Designing a minibinder for Cytochrome C

How can a small helical protein grip a surface made largely of loops, where greasy side chains lie among polar groups and exposed backbone? This site on Cytochrome C from Sunxiuqinia poses that problem: covering nonpolar atoms is favorable, but polar atoms stripped of water need new partners. All structures and outcomes here are computed, not measured, and real binding may differ.

The target sequence is: MTGTQALGEPHPGKAVYQKYCLTCHQSDGSGVPGMFPPLSPNEWIADKDKMIELMLNGQSGEITVNGEVYNSLMPAHDFLSDEQIADVISYVRMSFGNDLEAVSQEEVAAAR

The starting binder, which serves as the first lead, is: SRRMREAERLFFLMIEAVQEYREYGLSSDEAIDVFFDKIGDRGYDPDLEEEVLRMLKRLLDWLDKNYRQ

Structure prediction before any mutation:
Amino acid sequence: MTGTQALGEPHPGKAVYQKYCLTCHQSDGSGVPGMFPPLSPNEWIADKDKMIELMLNGQSGEITVNGEVYNSLMPAHDFLSDEQIADVISYVRMSFGNDLEAVSQEEVAAAR
Amino acid sequence: SRRMREAERLFFLMIEAVQEYREYGLSSDEAIDVFFDKIGDRGYDPDLEEEVLRMLKRLLDWLDKNYRQ
């Protein structure tokens, strides 16, 4: 993402996170044990394509994240714009202990 | 699927109720009332409503213990 995060401007994905992700994943990205996985470094967050697919198509049923089991619904967020999806994925990938490359809205568009 | 679409809609209504819980300092019972007010007369599958209600209650219980002190 081409933001100016280092100069006091909030990351553009933060507002998207607060509106659509925080309720389940919490302000600190901790998730909820057994229900919603944490957003600290894990195999899902590391994979750009998997994150994009998750946002566009959702995930239901039982999953394992860093060896722990979670069983709930992650609904599709395909009603969000490509920019919003790219922004929130990029925010997560540089927050909660992550330090990963941003995702572009072009990468999201290509996955639709 | 139609069932998945209903589940997702109910899930987002649950999210809205929890957002009001946090924003307005609602009790868990009040947040559950908000959830059913948002459902209104839309005629969702009763089994799906019950599943999402259980999820809402579990989430509110966790929030009470971890964010309310």

The first step is V to I at position 18, in binder helix 1, where valine rests against target T23. Is it fair to expect a better binder? No, predicted binding is worse. Isoleucine meets the same threonine, so its extra carbon may add bulk without benefit.

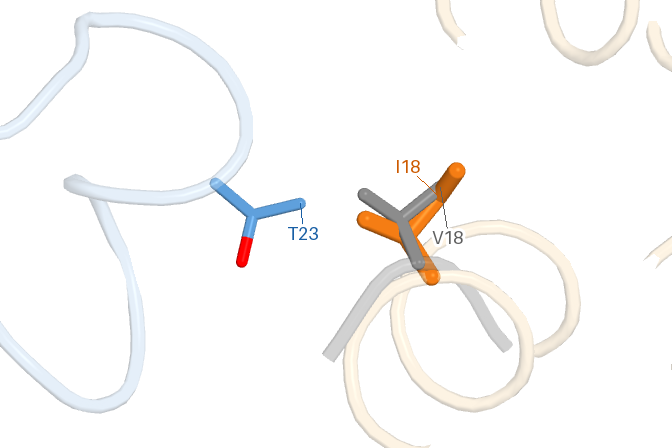
V to I at position 18 beside target T23, with the old side chain gray, the new one orange and the target blue. Dashes in these pictures mark polar contacts in a single prediction; a bond that most other predictions lack is treated as absent in the text.

Binder F11, also in helix 1, nestles among target C24, F36, L73 and P75. Should F to E at position 11 be avoided? Yes, predicted binding drops. Glutamate reaches only L73 and P75, and its charge probably suits this nonpolar patch poorly.

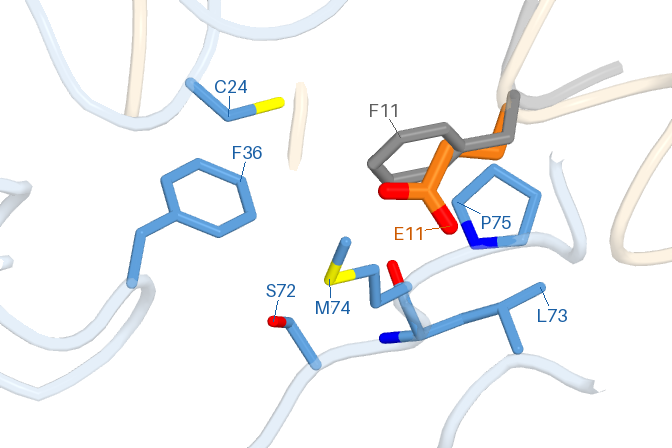
F to E at position 11, among target C24, F36, L73 and P75.

Binder E8 lies against target P75 and hydrogen bonds to the backbone of A76. Does E to I at position 8 make a better binder? No, a worse one in the model. Isoleucine only grazes target L73 and P75 and cannot form that hydrogen bond, a likely reason for the loss.

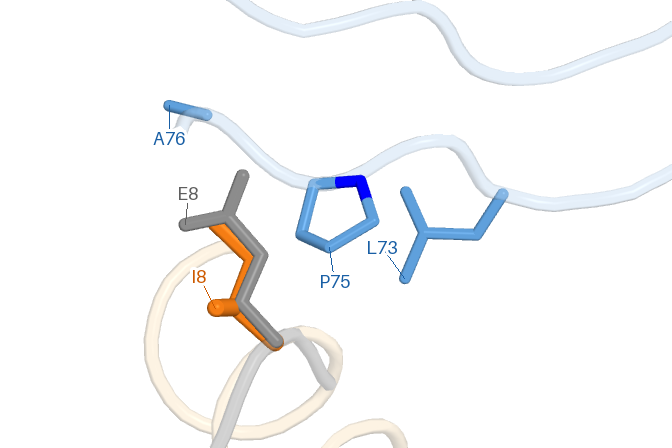
E to I at position 8, near target L73, P75 and A76.

Binder Q19 hydrogen bonds to target T23 and the backbone of target K19. Would Q to R at position 19 beat the current lead? No, it is predicted to bind worse. Arginine keeps the backbone bond but loses T23, perhaps because its longer side chain fits less neatly.

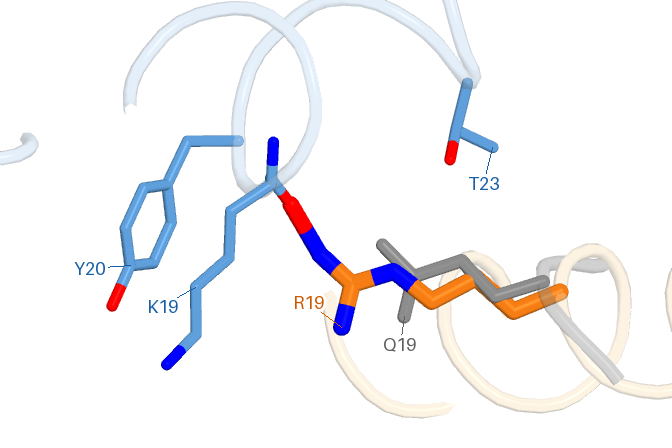
Q to R at position 19, near target K19, Y20 and T23.

Binder I15 leans on target T23. Is I to N at position 15 a substitution to avoid? Yes, computed binding falls. Asparagine stays against T23 and hydrogen bonds to it and the target K19 backbone, while binder Y67 gains a bond to target D28. However, binder Q19 loses its bond to T23, and the new bonds may not repay the cost of shedding water.

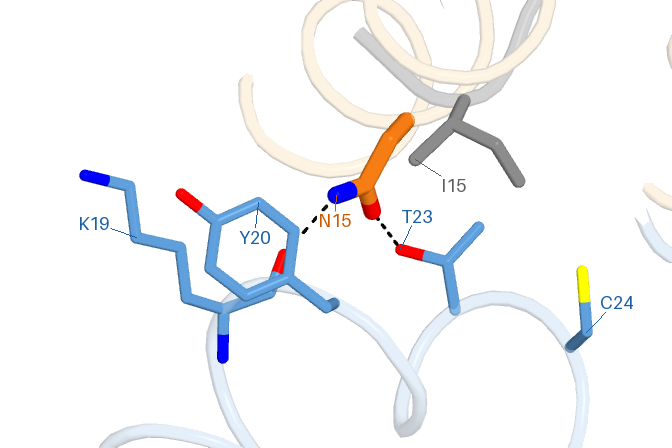
I to N at position 15, near target K19 and T23.

The next step pairs E to A at position 8 with R to M at position 22. The original residues hydrogen bond to the target's A76 backbone and Q26, respectively. Does the pair improve the binder? No, modelled binding weakens. Alanine merely brushes target P75, and methionine target L22. Losing either bond could be responsible.

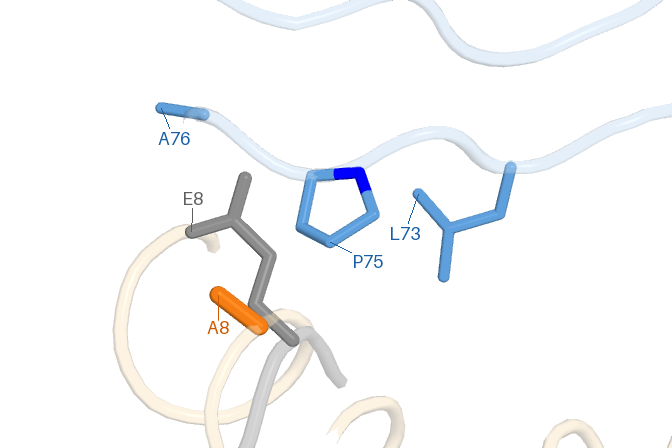
E to A at position 8, near target L73, P75 and A76.

In helix 3, binder R58 lies against target M35. Can R to Y at position 58 be called an improvement? No, predicted binding is worse. Tyrosine keeps M35, adds target V32 and hydrogen bonds to the P33 backbone, so the contacts do not explain the decline.

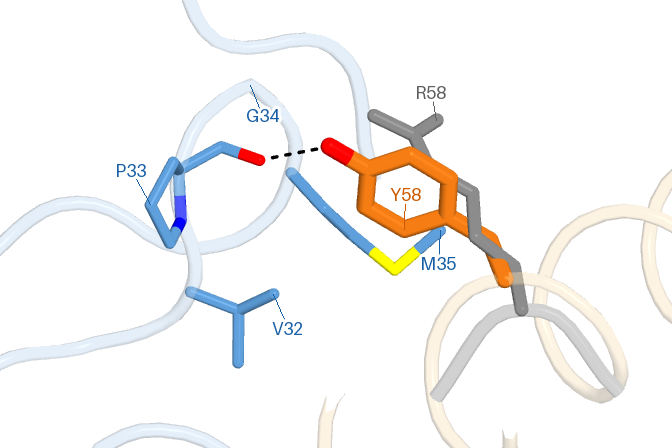
R to Y at position 58, beside target V32, P33 and M35.

Binder L59 touches target M35 and F36, while binder W62 covers target Q26, V32 and P33. Should L to P at position 59 with W to Y at position 62 be avoided? Yes, predicted binding drops sharply. The binder can no longer be placed reliably on the target. Proline may disrupt helix 3, though neither substitution is tested alone.

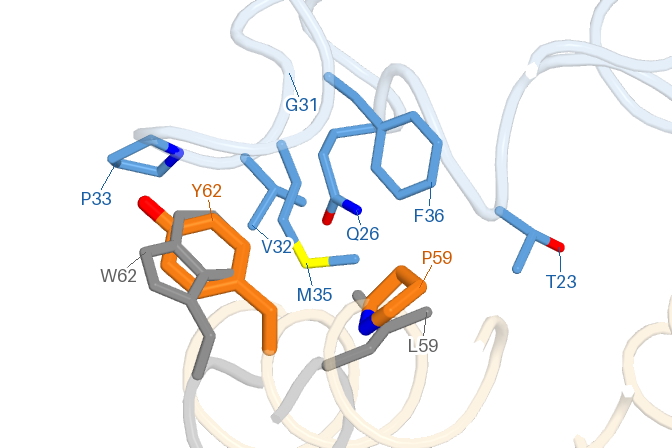
L to P at position 59 and W to Y at position 62, with target Q26, V32, P33, M35 and F36.

Binder I15 and Q19 both contact target T23. Does I to Q at position 15 with Q to Y at position 19 make a better binder? No, a far worse one by prediction. The new glutamine touches T23 and bonds to the target Y20 backbone, but the tyrosine finds no lasting partner. Losing the hydrogen bonds of binder Q19 plausibly contributes.

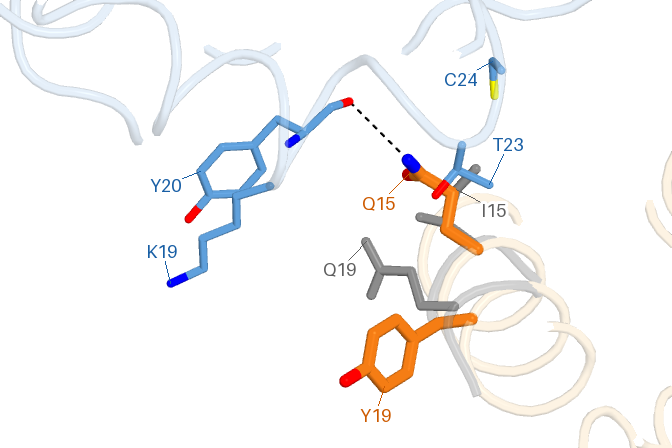
I to Q at position 15 and Q to Y at position 19, near target K19, Y20 and T23.

Binder E8 bonds to the target A76 backbone, and binder F11 spans target C24, F36, L73 and P75. Would E to D at position 8 with F to M at position 11 beat the current lead? Yes, it is predicted to bind better, and both substitutions carry forward. Aspartate preserves the backbone bond and the P75 contact, methionine keeps L73 and P75, and binder M55 now reaches target S72 and L73. The smaller side chains may seat the binder better, although its Q19 loses the bond to target T23 and its Y67 leaves target Q26.

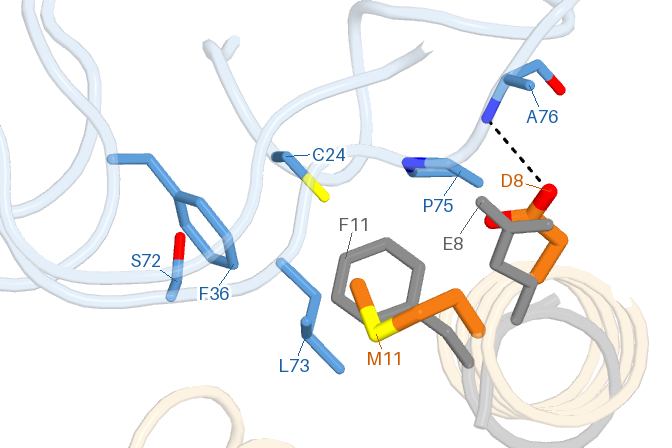
E to D at position 8 and F to M at position 11, near target F36, L73, P75 and A76.

Binder M4, early in helix 1, has no stable hold on the target. Should M to R at position 4 be avoided? Not necessarily, since predicted binding is about the same. Arginine only skims target S60, probably too lightly to matter, and is not kept.

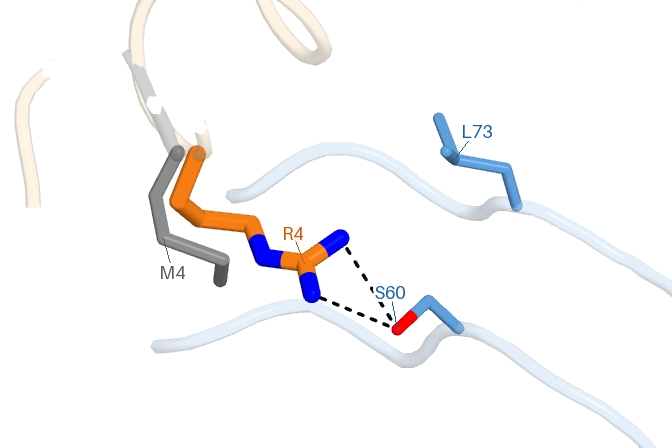
M to R at position 4, near target S60 and L73.

Binder D37 sits in helix 2, off the interface. Does D to R at position 37 help? No, computed binding hardly changes, and the current lead stays. Arginine also finds no target partner, which likely explains why reversing the charge matters so little.

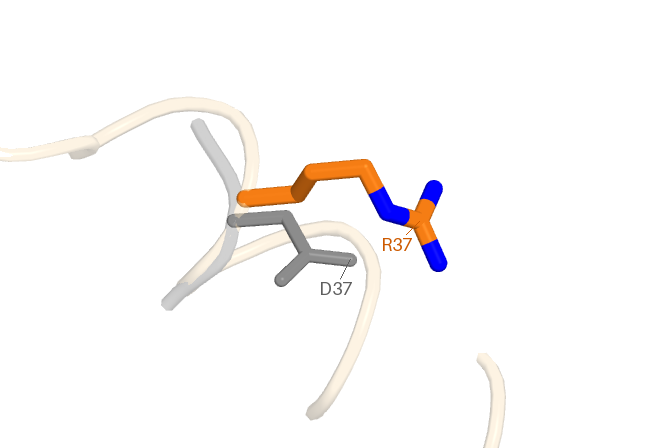
D to R at position 37, with no target residue close enough to show.

Binder M55, in helix 3, touches target M35, S72 and L73. Is M to I at position 55 an advance on the current lead? Yes, predicted binding improves, and this variant takes over. Isoleucine gives up S72 but keeps M35 and L73. A stiffer nonpolar side chain may lose less freedom on settling between them.

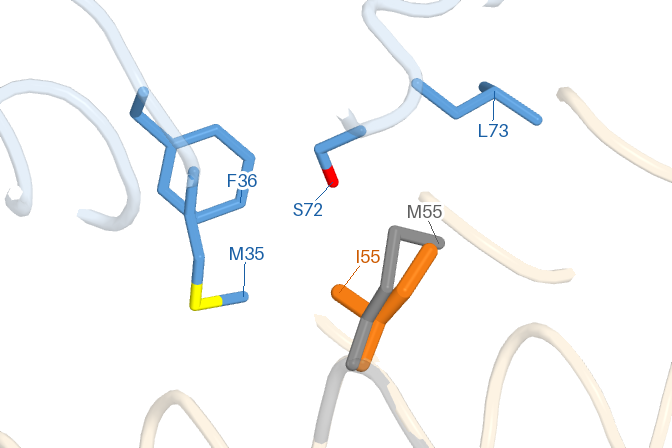
M to I at position 55, among target M35, F36, S72 and L73.

Binder M11 rests on target L73 and P75, and binder I55 on target M35 and L73. Is M to G at position 11 with I to F at position 55 best avoided? Yes, modelled binding falls steeply. Phenylalanine adds target F36 and S72, and helix 1 gains contacts elsewhere, but glycine holds nothing and binder W62 loses target Q26. Glycine may leave a gap and loosen the helix, though phenylalanine could share the blame.

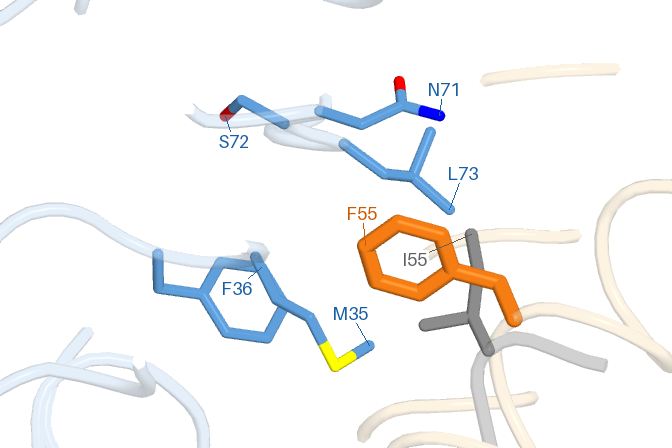
I to F at position 55, among target M35, F36, S72 and L73.

Binder R5 forms a salt bridge with target D78, while binder M11 covers target L73 and P75. Does R to Y at position 5 with M to E at position 11 make a better binder? No, the prediction is far worse. Tyrosine has no consistent contact, glutamate stays against L73 and P75, and binder D8 loses its hold on target A76. The broken salt bridge and the charge on a greasy patch may both hurt.

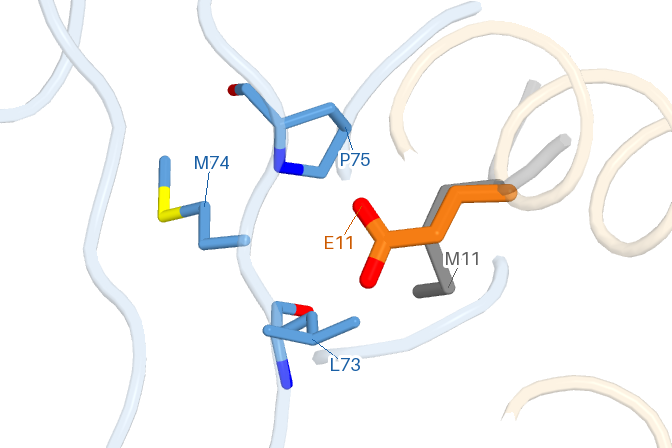
M to E at position 11, beside target L73, M74 and P75.

Binder D8 touches target P75 and A76, bonding to the latter's backbone, and binder I15 meets target T23. Would D to N at position 8 with I to T at position 15 outdo the current lead? No, expected binding is weaker. The backbone bond and the P75 and T23 contacts survive, and binder Q19 regains its bond to T23, but the salt bridge to target D78 disappears. That loss, or added polarity at position 15, may be the cause.

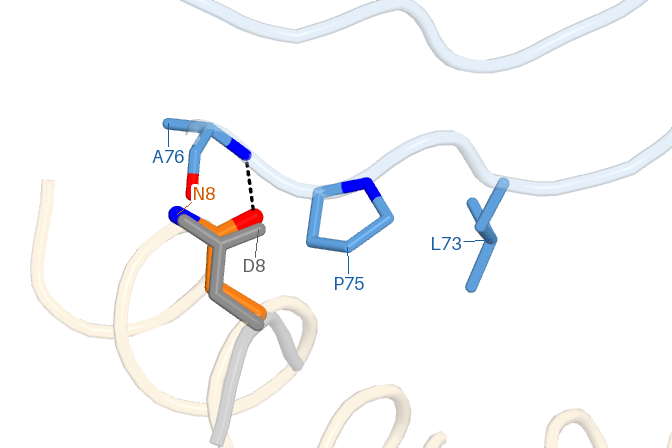
D to N at position 8, near target L73, P75 and A76.

Binder I39, in helix 2, makes no lasting target contact. Should I to V at position 39 be avoided? Not necessarily, as the model finds it roughly neutral. Valine is presumably too remote to affect the interface, and the current lead stands.

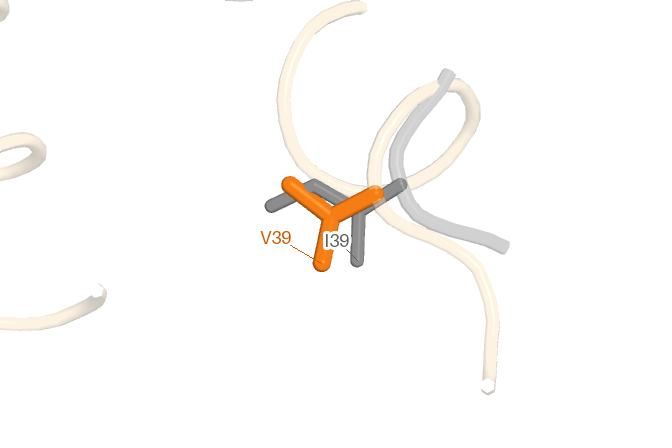
I to V at position 39, with no target residue near enough to draw.

Binder M11 meets target L73 and P75, and binder V18 meets target T23. Does M to F at position 11 with V to I at position 18 improve the binder? No, predicted binding is much worse. Phenylalanine adds target C24 and F36, isoleucine stays on T23, and binder D8 no longer nestles against target A76. Two bulkier residues may shift how helix 1 sits.

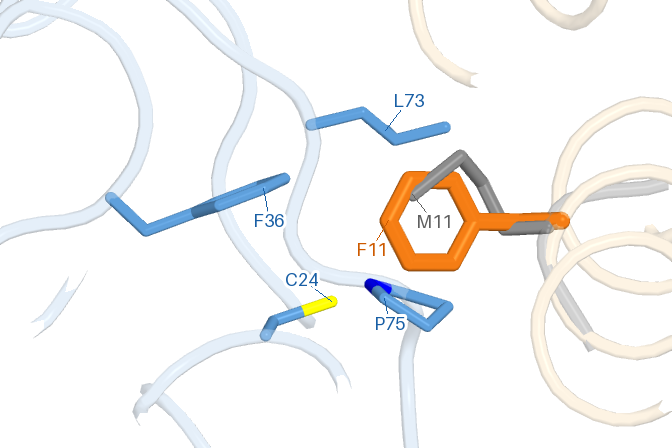
M to F at position 11, among target C24, F36, L73 and P75.

Would M to F at position 11 alone, replacing the methionine on target L73 and P75, beat the current lead? No, it is predicted to bind worse. The ring again adds target C24 and F36, so flexible methionine may fit better despite touching less. The milder loss suggests that isoleucine at position 18 adds its own penalty in the previous step.

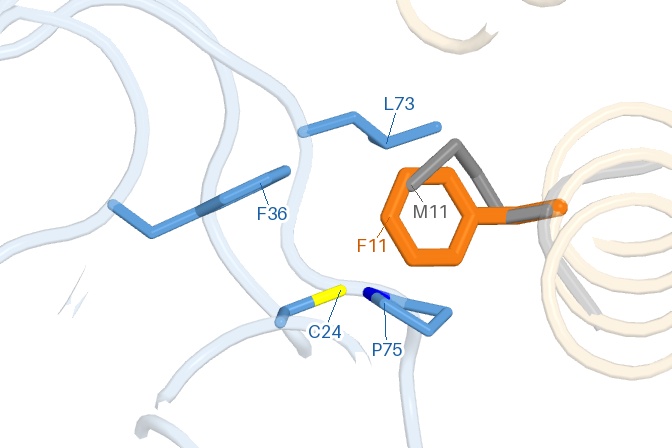
M to F at position 11 as a single substitution, with target C24, F36, L73 and P75.

The best design overall carries E to D at position 8, F to M at position 11 and M to I at position 55, and is predicted to bind far better than the start, with a confidently modelled interface. Its sequence is: SRRMREADRLMFLMIEAVQEYREYGLSSDEAIDVFFDKIGDRGYDPDLEEEVLRILKRLLDWLDKNYRQ

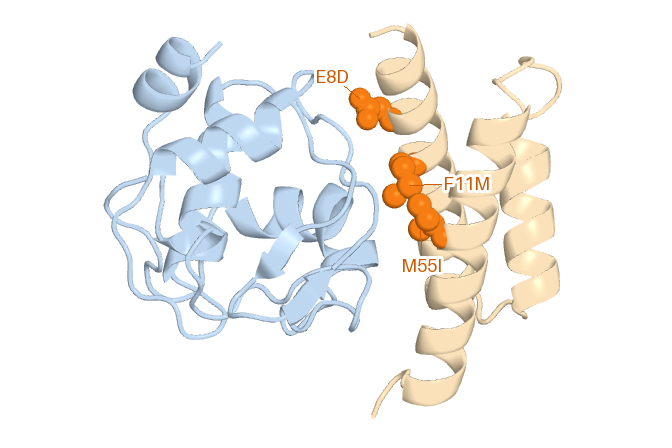
The final complex, with the target pale blue, the binder pale orange and the side chains that differ from the start as orange spheres.

What, then, does this target want? Along binder helix 1, the predictions favor methionine at position 11 against target L73 and P75, and compact nonpolar I15 and V18 over target T23. Polar binder residues flank them: R5 pairs with target D78, D8 and Q19 bond to the target backbone at A76 and K19, and R22 bonds to target Q26. Aspartate's own advantage over glutamate is never isolated. Binder F12, never varied, covers target P75, H77 and F79.

In helix 3, the predictions favor branched, nonpolar I55 between target M35 and L73, while binder R58, L59 and W62 cover target M35, F36 and the Q26, V32 and P33 patch, respectively. They argue against glutamate or phenylalanine at position 11, isoleucine at 8 or 18, asparagine at 15, arginine at 19 and tyrosine at 58. Paired substitutions also cast suspicion on proline and glycine within the contacting helices. Extra contacts alone are a poor guide to predicted binding at this site.